Side-chain substitutions in a minibinder against a SpoIIAA-like protein

A phenylalanine on a helix of the SpoIIAA-like protein from Pontibacter lies in the middle of the site considered here, with methionine, isoleucine and valine nearby and charged residues around them. The binder is a helical protein of 92 residues. All complexes are computational models, and every binding outcome is a prediction drawn from them rather than a measurement.

Target sequence: MLYLKTEHIIIEYFAAEELVKSKWLQYVPSAEYRNILYTFLLMQEKYKISKWLADCSDAKVVRPVDQKFTVEEWGPKFLSSLHLQFMAIINPTDMFGRISVNFIMSQVNLVEHPVEVCFFDKPEDATLWLAVQTPKSSYGKPEGSPISDVQ

Starting binder sequence: DEEEEEEELSEEELEELIRIIRRLLKQYLRQNGESDSEAQEEIIDEFVDSFIRFARHLIEEGADPEEALDDLIELVIRALRSDLRIRIRRRQ

This is the structural model for those sequences.
Amino acid sequence: MLYLKTEHIIIEYFAAEELVKSKWLQYVPSAEYRNILYTFLLMQEKYKISKWLADCSDAKVVRPVDQKFTVEEWGPKFLSSLHLQFMAIINPTDMFGRISVNFIMSQVNLVEHPVEVCFFDKPEDATLWLAVQTPKSSYGKPEGSPISDVQ
Amino acid sequence: DEEEEEEELSEEELEELIRIIRRLLKQYLRQNGESDSEAQEEIIDEFVDSFIRFARHLIEEGADPEEALDDLIELVIRALRSDLRIRIRRRQ
């Protein structure tokens, strides 16, 4: 299902796969960038999403102020989803786009959560990686420390 | 027609900043083990192209000049710490 298509982004949702695909098309001004990030949060409230494909191949730079917003304000809310478990990111080809994505993901990875994130250069590799992932049910292991998974 | 100090980043200021960045990048690459001048120029050109595109976006967006300069400086620092080091190591 096509969820949103603008000059800046295409967002699709696939209910049977619990998958969102987002494809960034070009530079996105600060206000629109933040509106897109809020749209992702609204989708998480509305749908069960266990897999996310972020196609950043055509993505451009994100301003440092918007990177900070992404890491500090948006990231904790996005990653607190009870359903999200796998995120594939297709690397930007533009240098400053790549620097932006790498910085954001390096900073959000300091937040403790069960989401596995992998980076790819080729779209087909990202698609295949997500296709073979099996989301765990929300009734997984009992609550405890991150290292309570013993043999 | 009153003279007022310009508060926006001008084309001339951007051109001067680019010249400084190219010189600093060449020194940085030489000091960090990339002495092949053709490889240096390729890396510098890619950096400068991306930098110019970002600077144009900031101007078109109407960003405050001090904030725009802070953005540009911060991204240069981040590039030097991560992406350029990866590029240099891969070529060695």
């Amino acid at each position: 299902m096509l969820y949103l298509k603008t000059e800046h982004i295409i967002i699709e949702y696939f209910a049977a796969e619990e998958l969102v695909k987002s494809k960034w098309l070009q530079y996105v001004p600060s206000a629109e960038y933040r509106n897109i990030l809020y749209t992702f949060l609204l989708m998480q409230e509305k749908y069960k999403i266990s897999k996310w494909l972020a196609d950043c191949s055509d993505a451009k730079v994100v301003r440092p102020v918007d990177q900070k917003f992404t890491v500090e304000e948006w990231g904790p809310k996005f990653l607190s989803s009870l359903h999200l478990q796998f995120m594939a990111i297709i690397n930007p080809t533009d240098m400053f786009g790549r620097i932006s994505v790498n910085f954001i993901m390096s900073q959000v990875n300091l937040v403790e959560h069960p989401v596995e994130v992998c980076f790819f250069d080729k779209p087909e590799d990202a698609t295949l990686w997500l296709a073979v992932q099996t989301p765990k049910s929300s009734y997984g292991k009992p609550e405890g420390s991150p290292i309570s998974d013993v043999q | 027609d009153e003279e007022e100090e310009e508060e926006e980043l001008s084309e001339e200021e951007l051109e001067e900043l680019i010249r400084i960045i190219r010189r600093l990048l060449k020194q940085y690459l030489r000091q960090n083990g990339e002495s092949d001048s053709e490889a240096q120029e390729e890396i510098i050109d890619e950096f400068v192209d991306s930098f110019i595109r970002f600077a144009r976006h900031l101007i078109e967006e109407g960003a405050d000049p001090e904030e725009a300069l802070d953005d540009l400086i911060e991204l240069v620092i981040r590039a030097l710490r991560s992406d350029l080091r990866i590029r240099i190591r891969r070529r060695q």

In the starting model, that phenylalanine, target F96, meets F47, S50, F51 and F54 from the binder's second helix and L75 from its third. To one side, binder R53 forms a salt bridge with target D94. To the other, binder E67 and D71 pair with target R63. Each variant is made from, and compared with, the best design so far, called the template. Substitutions always refer to the binder.

The variant I43L+F51H+L84E is predicted to weaken binding greatly, and no reliable pose is found for it. In the template, binder F51 lies against target F96, while I43 and L84 only graze target M95. Histidine and glutamate bring polarity to these nonpolar surroundings, which may be costly, but the three effects cannot be separated.

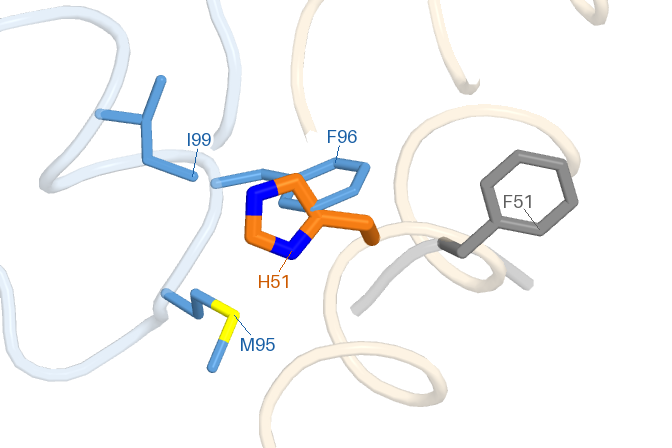
F51H laid onto the template's pose near target M95, F96 and I99, with the old side chain in gray, the new one in orange and target residues in blue. Throughout, dashed lines are the polar contacts of just the one model drawn; the description keeps to bonds found in a majority of the models.

With F51Y alone, predicted binding is also much weaker, and the model again fails to place the binder with confidence. Tyrosine keeps the ring that meets target F96 and adds only a hydroxyl group. The position therefore seems to need more than aromatic character, perhaps because it offers neither room nor a partner for a polar tip.

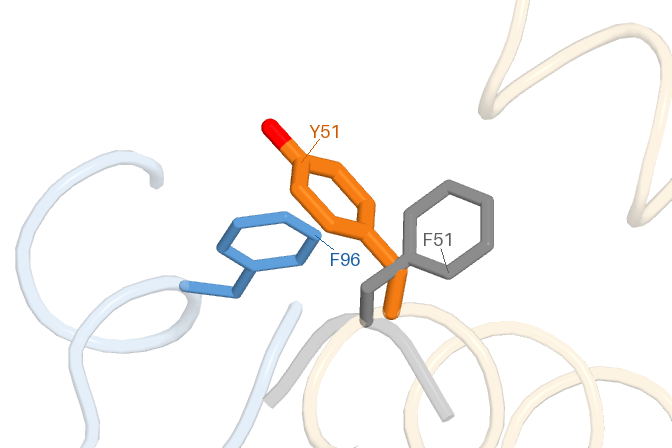
F51Y laid onto the template's pose beside target F96.

L75I is predicted to strengthen binding, and this variant becomes the template. The leucine, in the third helix, contacts target V61, P64 and F96. Isoleucine keeps V61 and F96 but gives up P64, which binder F54 now reaches. Since the two side chains are equally large and similarly hydrophobic, the gain plausibly comes from shape, with the neighboring ring settling better against the target.

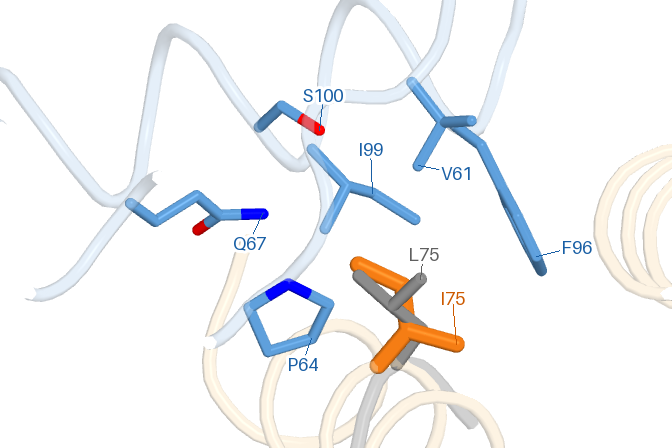
L75I with target residues including V61, P64 and F96.

For S50A+H57K+A79G, predicted binding is far weaker and no dependable pose emerges. In the template, binder S50 sits against target F96, H57 against target Y27 and A79 against target I99. The variant removes a hydroxyl, exchanges a ring for a positively charged chain and takes a methyl group from a helix. Any of these could contribute, and none can be singled out.

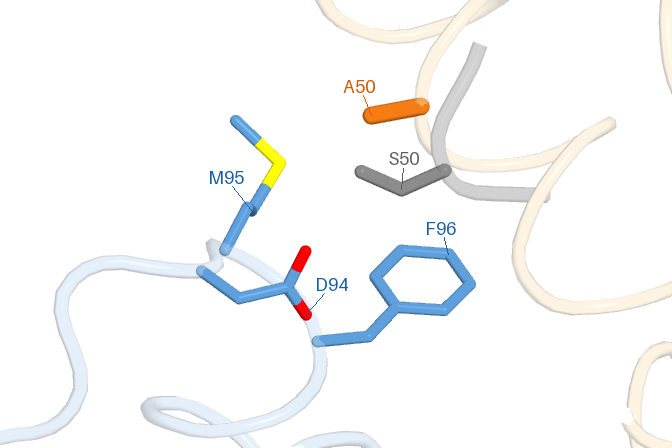
S50A laid onto the template's pose near target D94, M95 and F96.

A79K is predicted to weaken binding sharply. The lysine still touches target I99, as the alanine does, so no lost contact accounts for the result. A likely reading is that a long, charged side chain fits poorly where the third helix passes close to a hydrophobic part of the target.

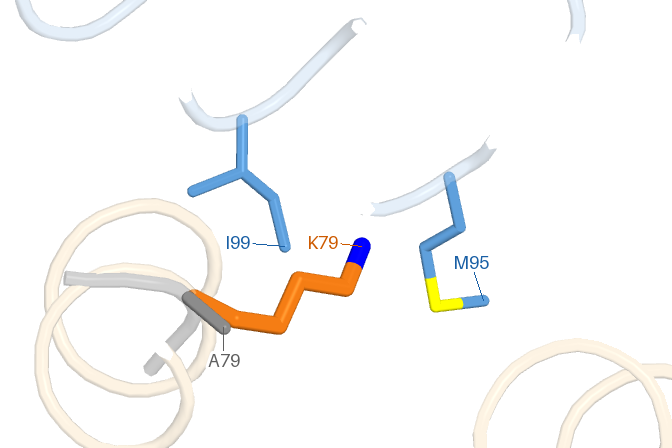
A79K beside target M95 and I99.

I43N leaves predicted binding essentially unchanged, and the template stands. Isoleucine and asparagine alike make only glancing contact with target M95. This position in the second helix appears peripheral enough to accept a polar residue.

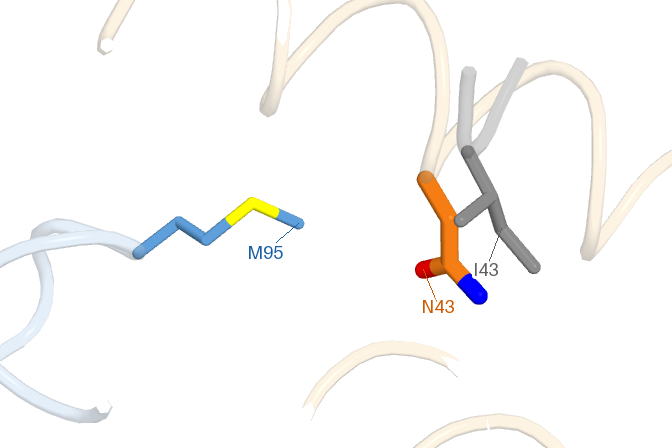
I43N near target M95.

Predicted binding is weaker with F54Y. The template's phenylalanine spans target V61, R63, P64 and F96, whereas tyrosine keeps the others but loses P64. The added hydroxyl may nudge the ring out of its preferred seat, undoing the contact that appeared with L75I.

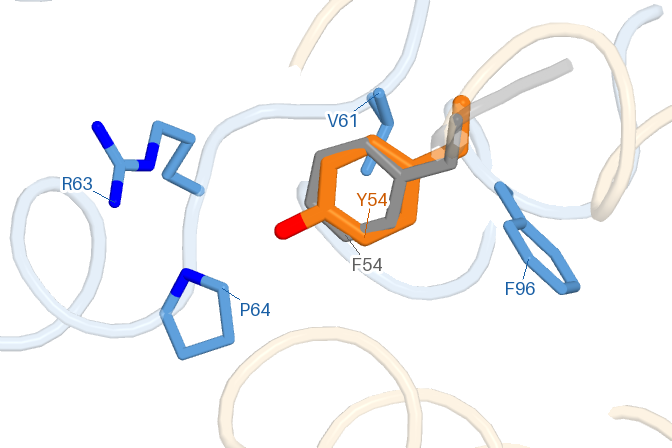
F54Y among target V61, R63, P64 and F96.

At the same position, F54H is predicted to weaken binding severely. Histidine keeps target V61 and F96, trades R63 and P64 for K60, and forms hydrogen bonds to D94 and the backbone of V61. The pose shifts, bringing binder L58 onto target Y27 and binder L72 and V76 onto target F96. These new contacts do not compensate. Together with the tyrosine result, this suggests that position 54 is best filled by a wholly nonpolar ring.

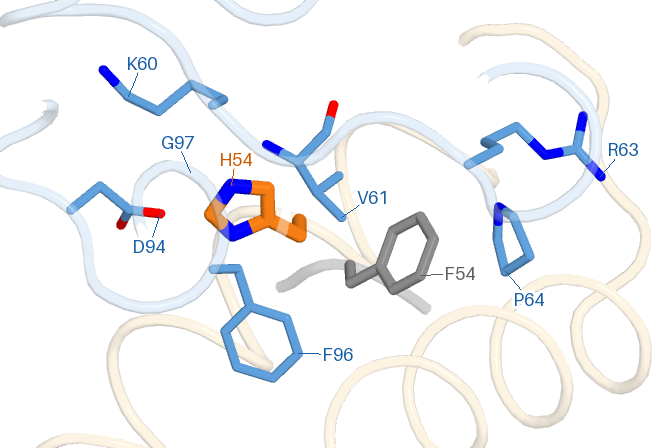
F54H with target residues including K60, V61, R63, P64, D94 and F96.

With L58F, predicted binding is again much weaker. Both side chains rest on target R63 from the second helix, so the contacts do not explain the loss. The larger, more rigid ring may crowd an arginine that the binder's acidic residues also engage.

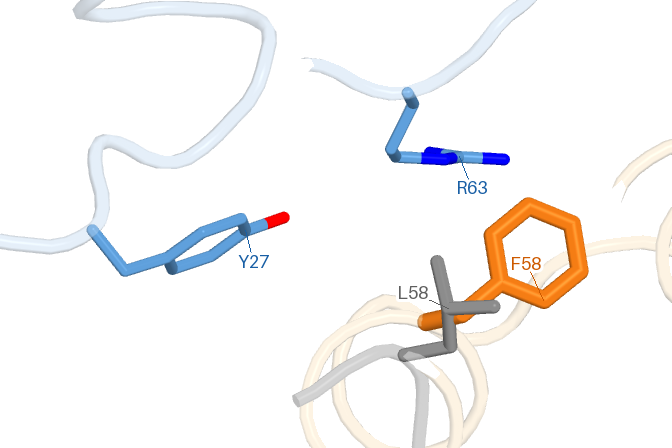
L58F beside target Y27 and R63.

A79R is predicted to weaken binding greatly, leaving no trustworthy pose. It replaces the small alanine facing target I99 with another long, positively charged residue. The agreement with A79K suggests that bulk or positive charge is unwelcome here, although these variants cannot distinguish the two.

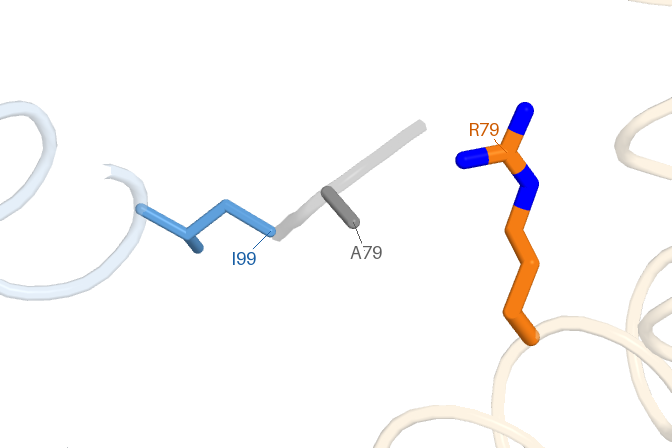
A79R laid onto the template's pose near target I99.

H57E is predicted to strengthen binding and joins L75I in the template. Glutamate lies against target Y27 at the edge of the site, as histidine does, while elsewhere binder D71 gains a hydrogen bond to the backbone of target V65. The local contact is thus preserved and does not itself explain the gain. Added negative charge in the neighborhood of target R63, or a small adjustment of the pose, may contribute.

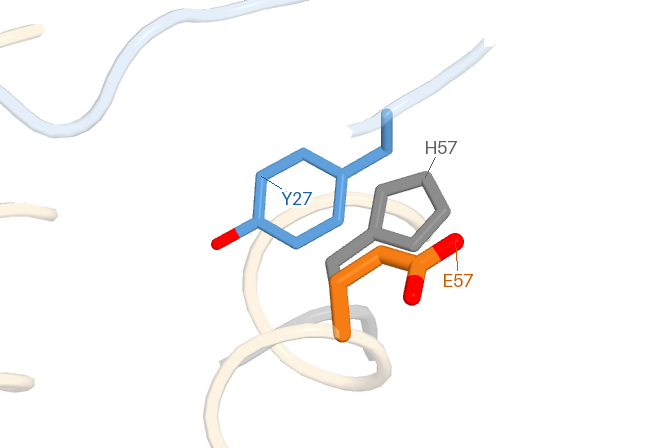
H57E beside target Y27.

Predicted binding is stronger again with A63I+I75M+A79G, and all three substitutions are carried forward. In the binder loop between the second and third helices, I63 lies against target R63, which the alanine only brushes. Binder M75 keeps the contacts with target V61, P64 and F96 that the isoleucine makes in this template, and extends to I99. Binder G79, meanwhile, largely withdraws from target I99. Binder S50 gains hydrogen bonds to the backbone of target M95 and F96, while the salt bridge from binder E61 to target R63 and the bond from binder D71 to target V65 disappear.

One interpretation is that glycine leaves room for the flexible methionine to cover more of the hydrophobic surface, but no single substitution can be credited. The result does show that A79G, also present in the much weaker S50A+H57K+A79G, is acceptable in at least one setting.

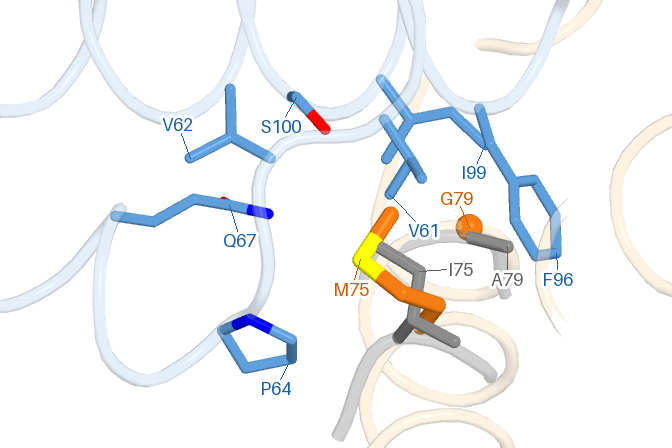
I75M and A79G with target residues including V61, P64, F96 and I99.

D83L+R87V+R90A has no clear effect on predicted binding and is not retained. Binder D83, in a loop, and R90, in the fourth helix, have no stable contact with the target in this template, and neither do their replacements. Binder R87 touches target R98, placing like charges close together. Valine removes both the contact and the potential repulsion, so these may cancel or may simply matter little.

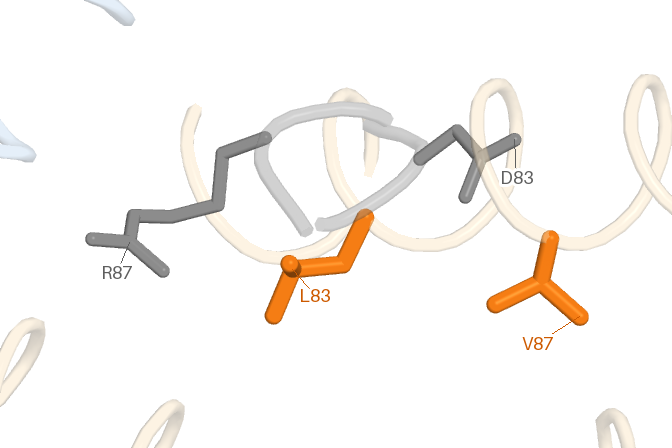
R87V and D83L, with the template laid onto the variant's pose and no target residue close enough to be drawn.

Predicted binding is about the same with L84V, so the leucine stays. In the current template, L84 reaches from the fourth helix to target M95 and I99, whereas the shorter valine has no lasting contact with either. This hydrophobic contact at the margin seems to be dispensable.

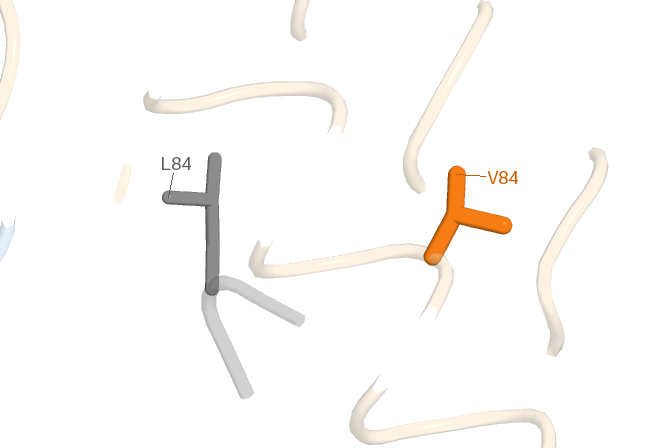
L84V, with the template laid onto the variant's pose and no target residue close enough to be drawn.

I86E likewise makes no appreciable difference to predicted binding, and the template is unchanged. Neither residue contacts the target consistently, which probably explains why this fourth-helix position tolerates a switch from hydrophobic to acidic.

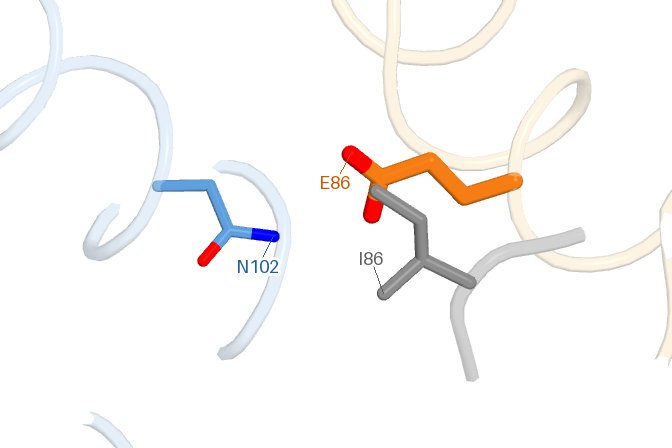
I86E with target N102.

R78Y leaves predicted binding much as it is and is not adopted. The arginine, in the third helix, lies along target P64 and F103 and forms a hydrogen bond to target Q67. Tyrosine covers the same residues without that bond. The position seems to accept either a long chain or a ring across this surface, with no particular need for positive charge.

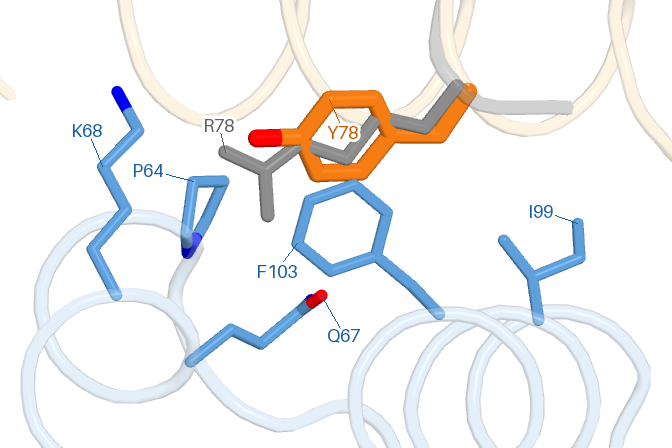
R78Y with target residues including P64, Q67 and F103.

The best design overall is the template carrying H57E+A63I+L75M+A79G relative to the start, with position 75 having passed through isoleucine. Its predicted binding is far stronger than that of the starting binder, and its interface is modelled with confidence.

Final binder sequence: DEEEEEEELSEEELEELIRIIRRLLKQYLRQNGESDSEAQEEIIDEFVDSFIRFARELIEEGIDPEEALDDLIEMVIRGLRSDLRIRIRRRQ

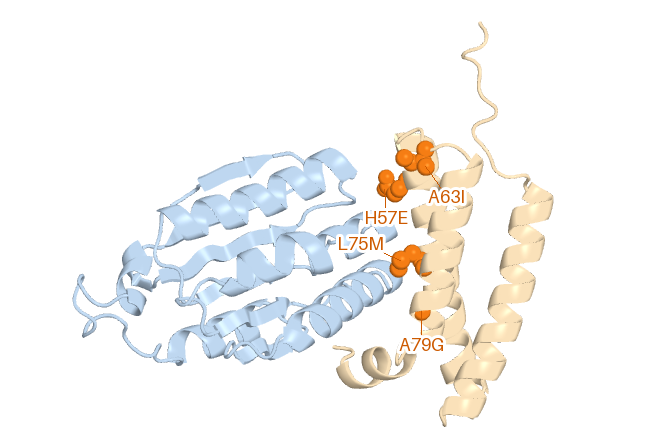
The final complex, with the target in pale blue, the binder in pale orange and the side chains that differ from the start as orange spheres.

For this target, the predictions favor a closely fitted hydrophobic center over target F96, V61, P64 and I99. Binder positions 51 and 54 are best kept as phenylalanine, since even an added hydroxyl weakens predicted binding. Position 75 suits an aliphatic or methionine side chain, with methionine favored in the company of G79 and I63. Position 79 should stay small, avoiding lysine and arginine, and position 58 favors leucine over phenylalanine. Binder F47 also covers target M95 and F96, although its contribution is untested.

Around this center, the favored design places glutamate at position 57 against target Y27, and meets target R63 with the acidic E67 and D71 and the aliphatic L58 and I63. Binder S50 and R53 engage target D94, with the serine also bonding to the adjacent backbone, though none of these polar contacts is tested in isolation. Positions 43, 78, 83, 84, 86, 87 and 90 accept the substitutions described as neutral above, without predicted gain. What the predictions chiefly discourage is polarity in the aromatic center and added bulk or positive charge where the helices already lie close to the target.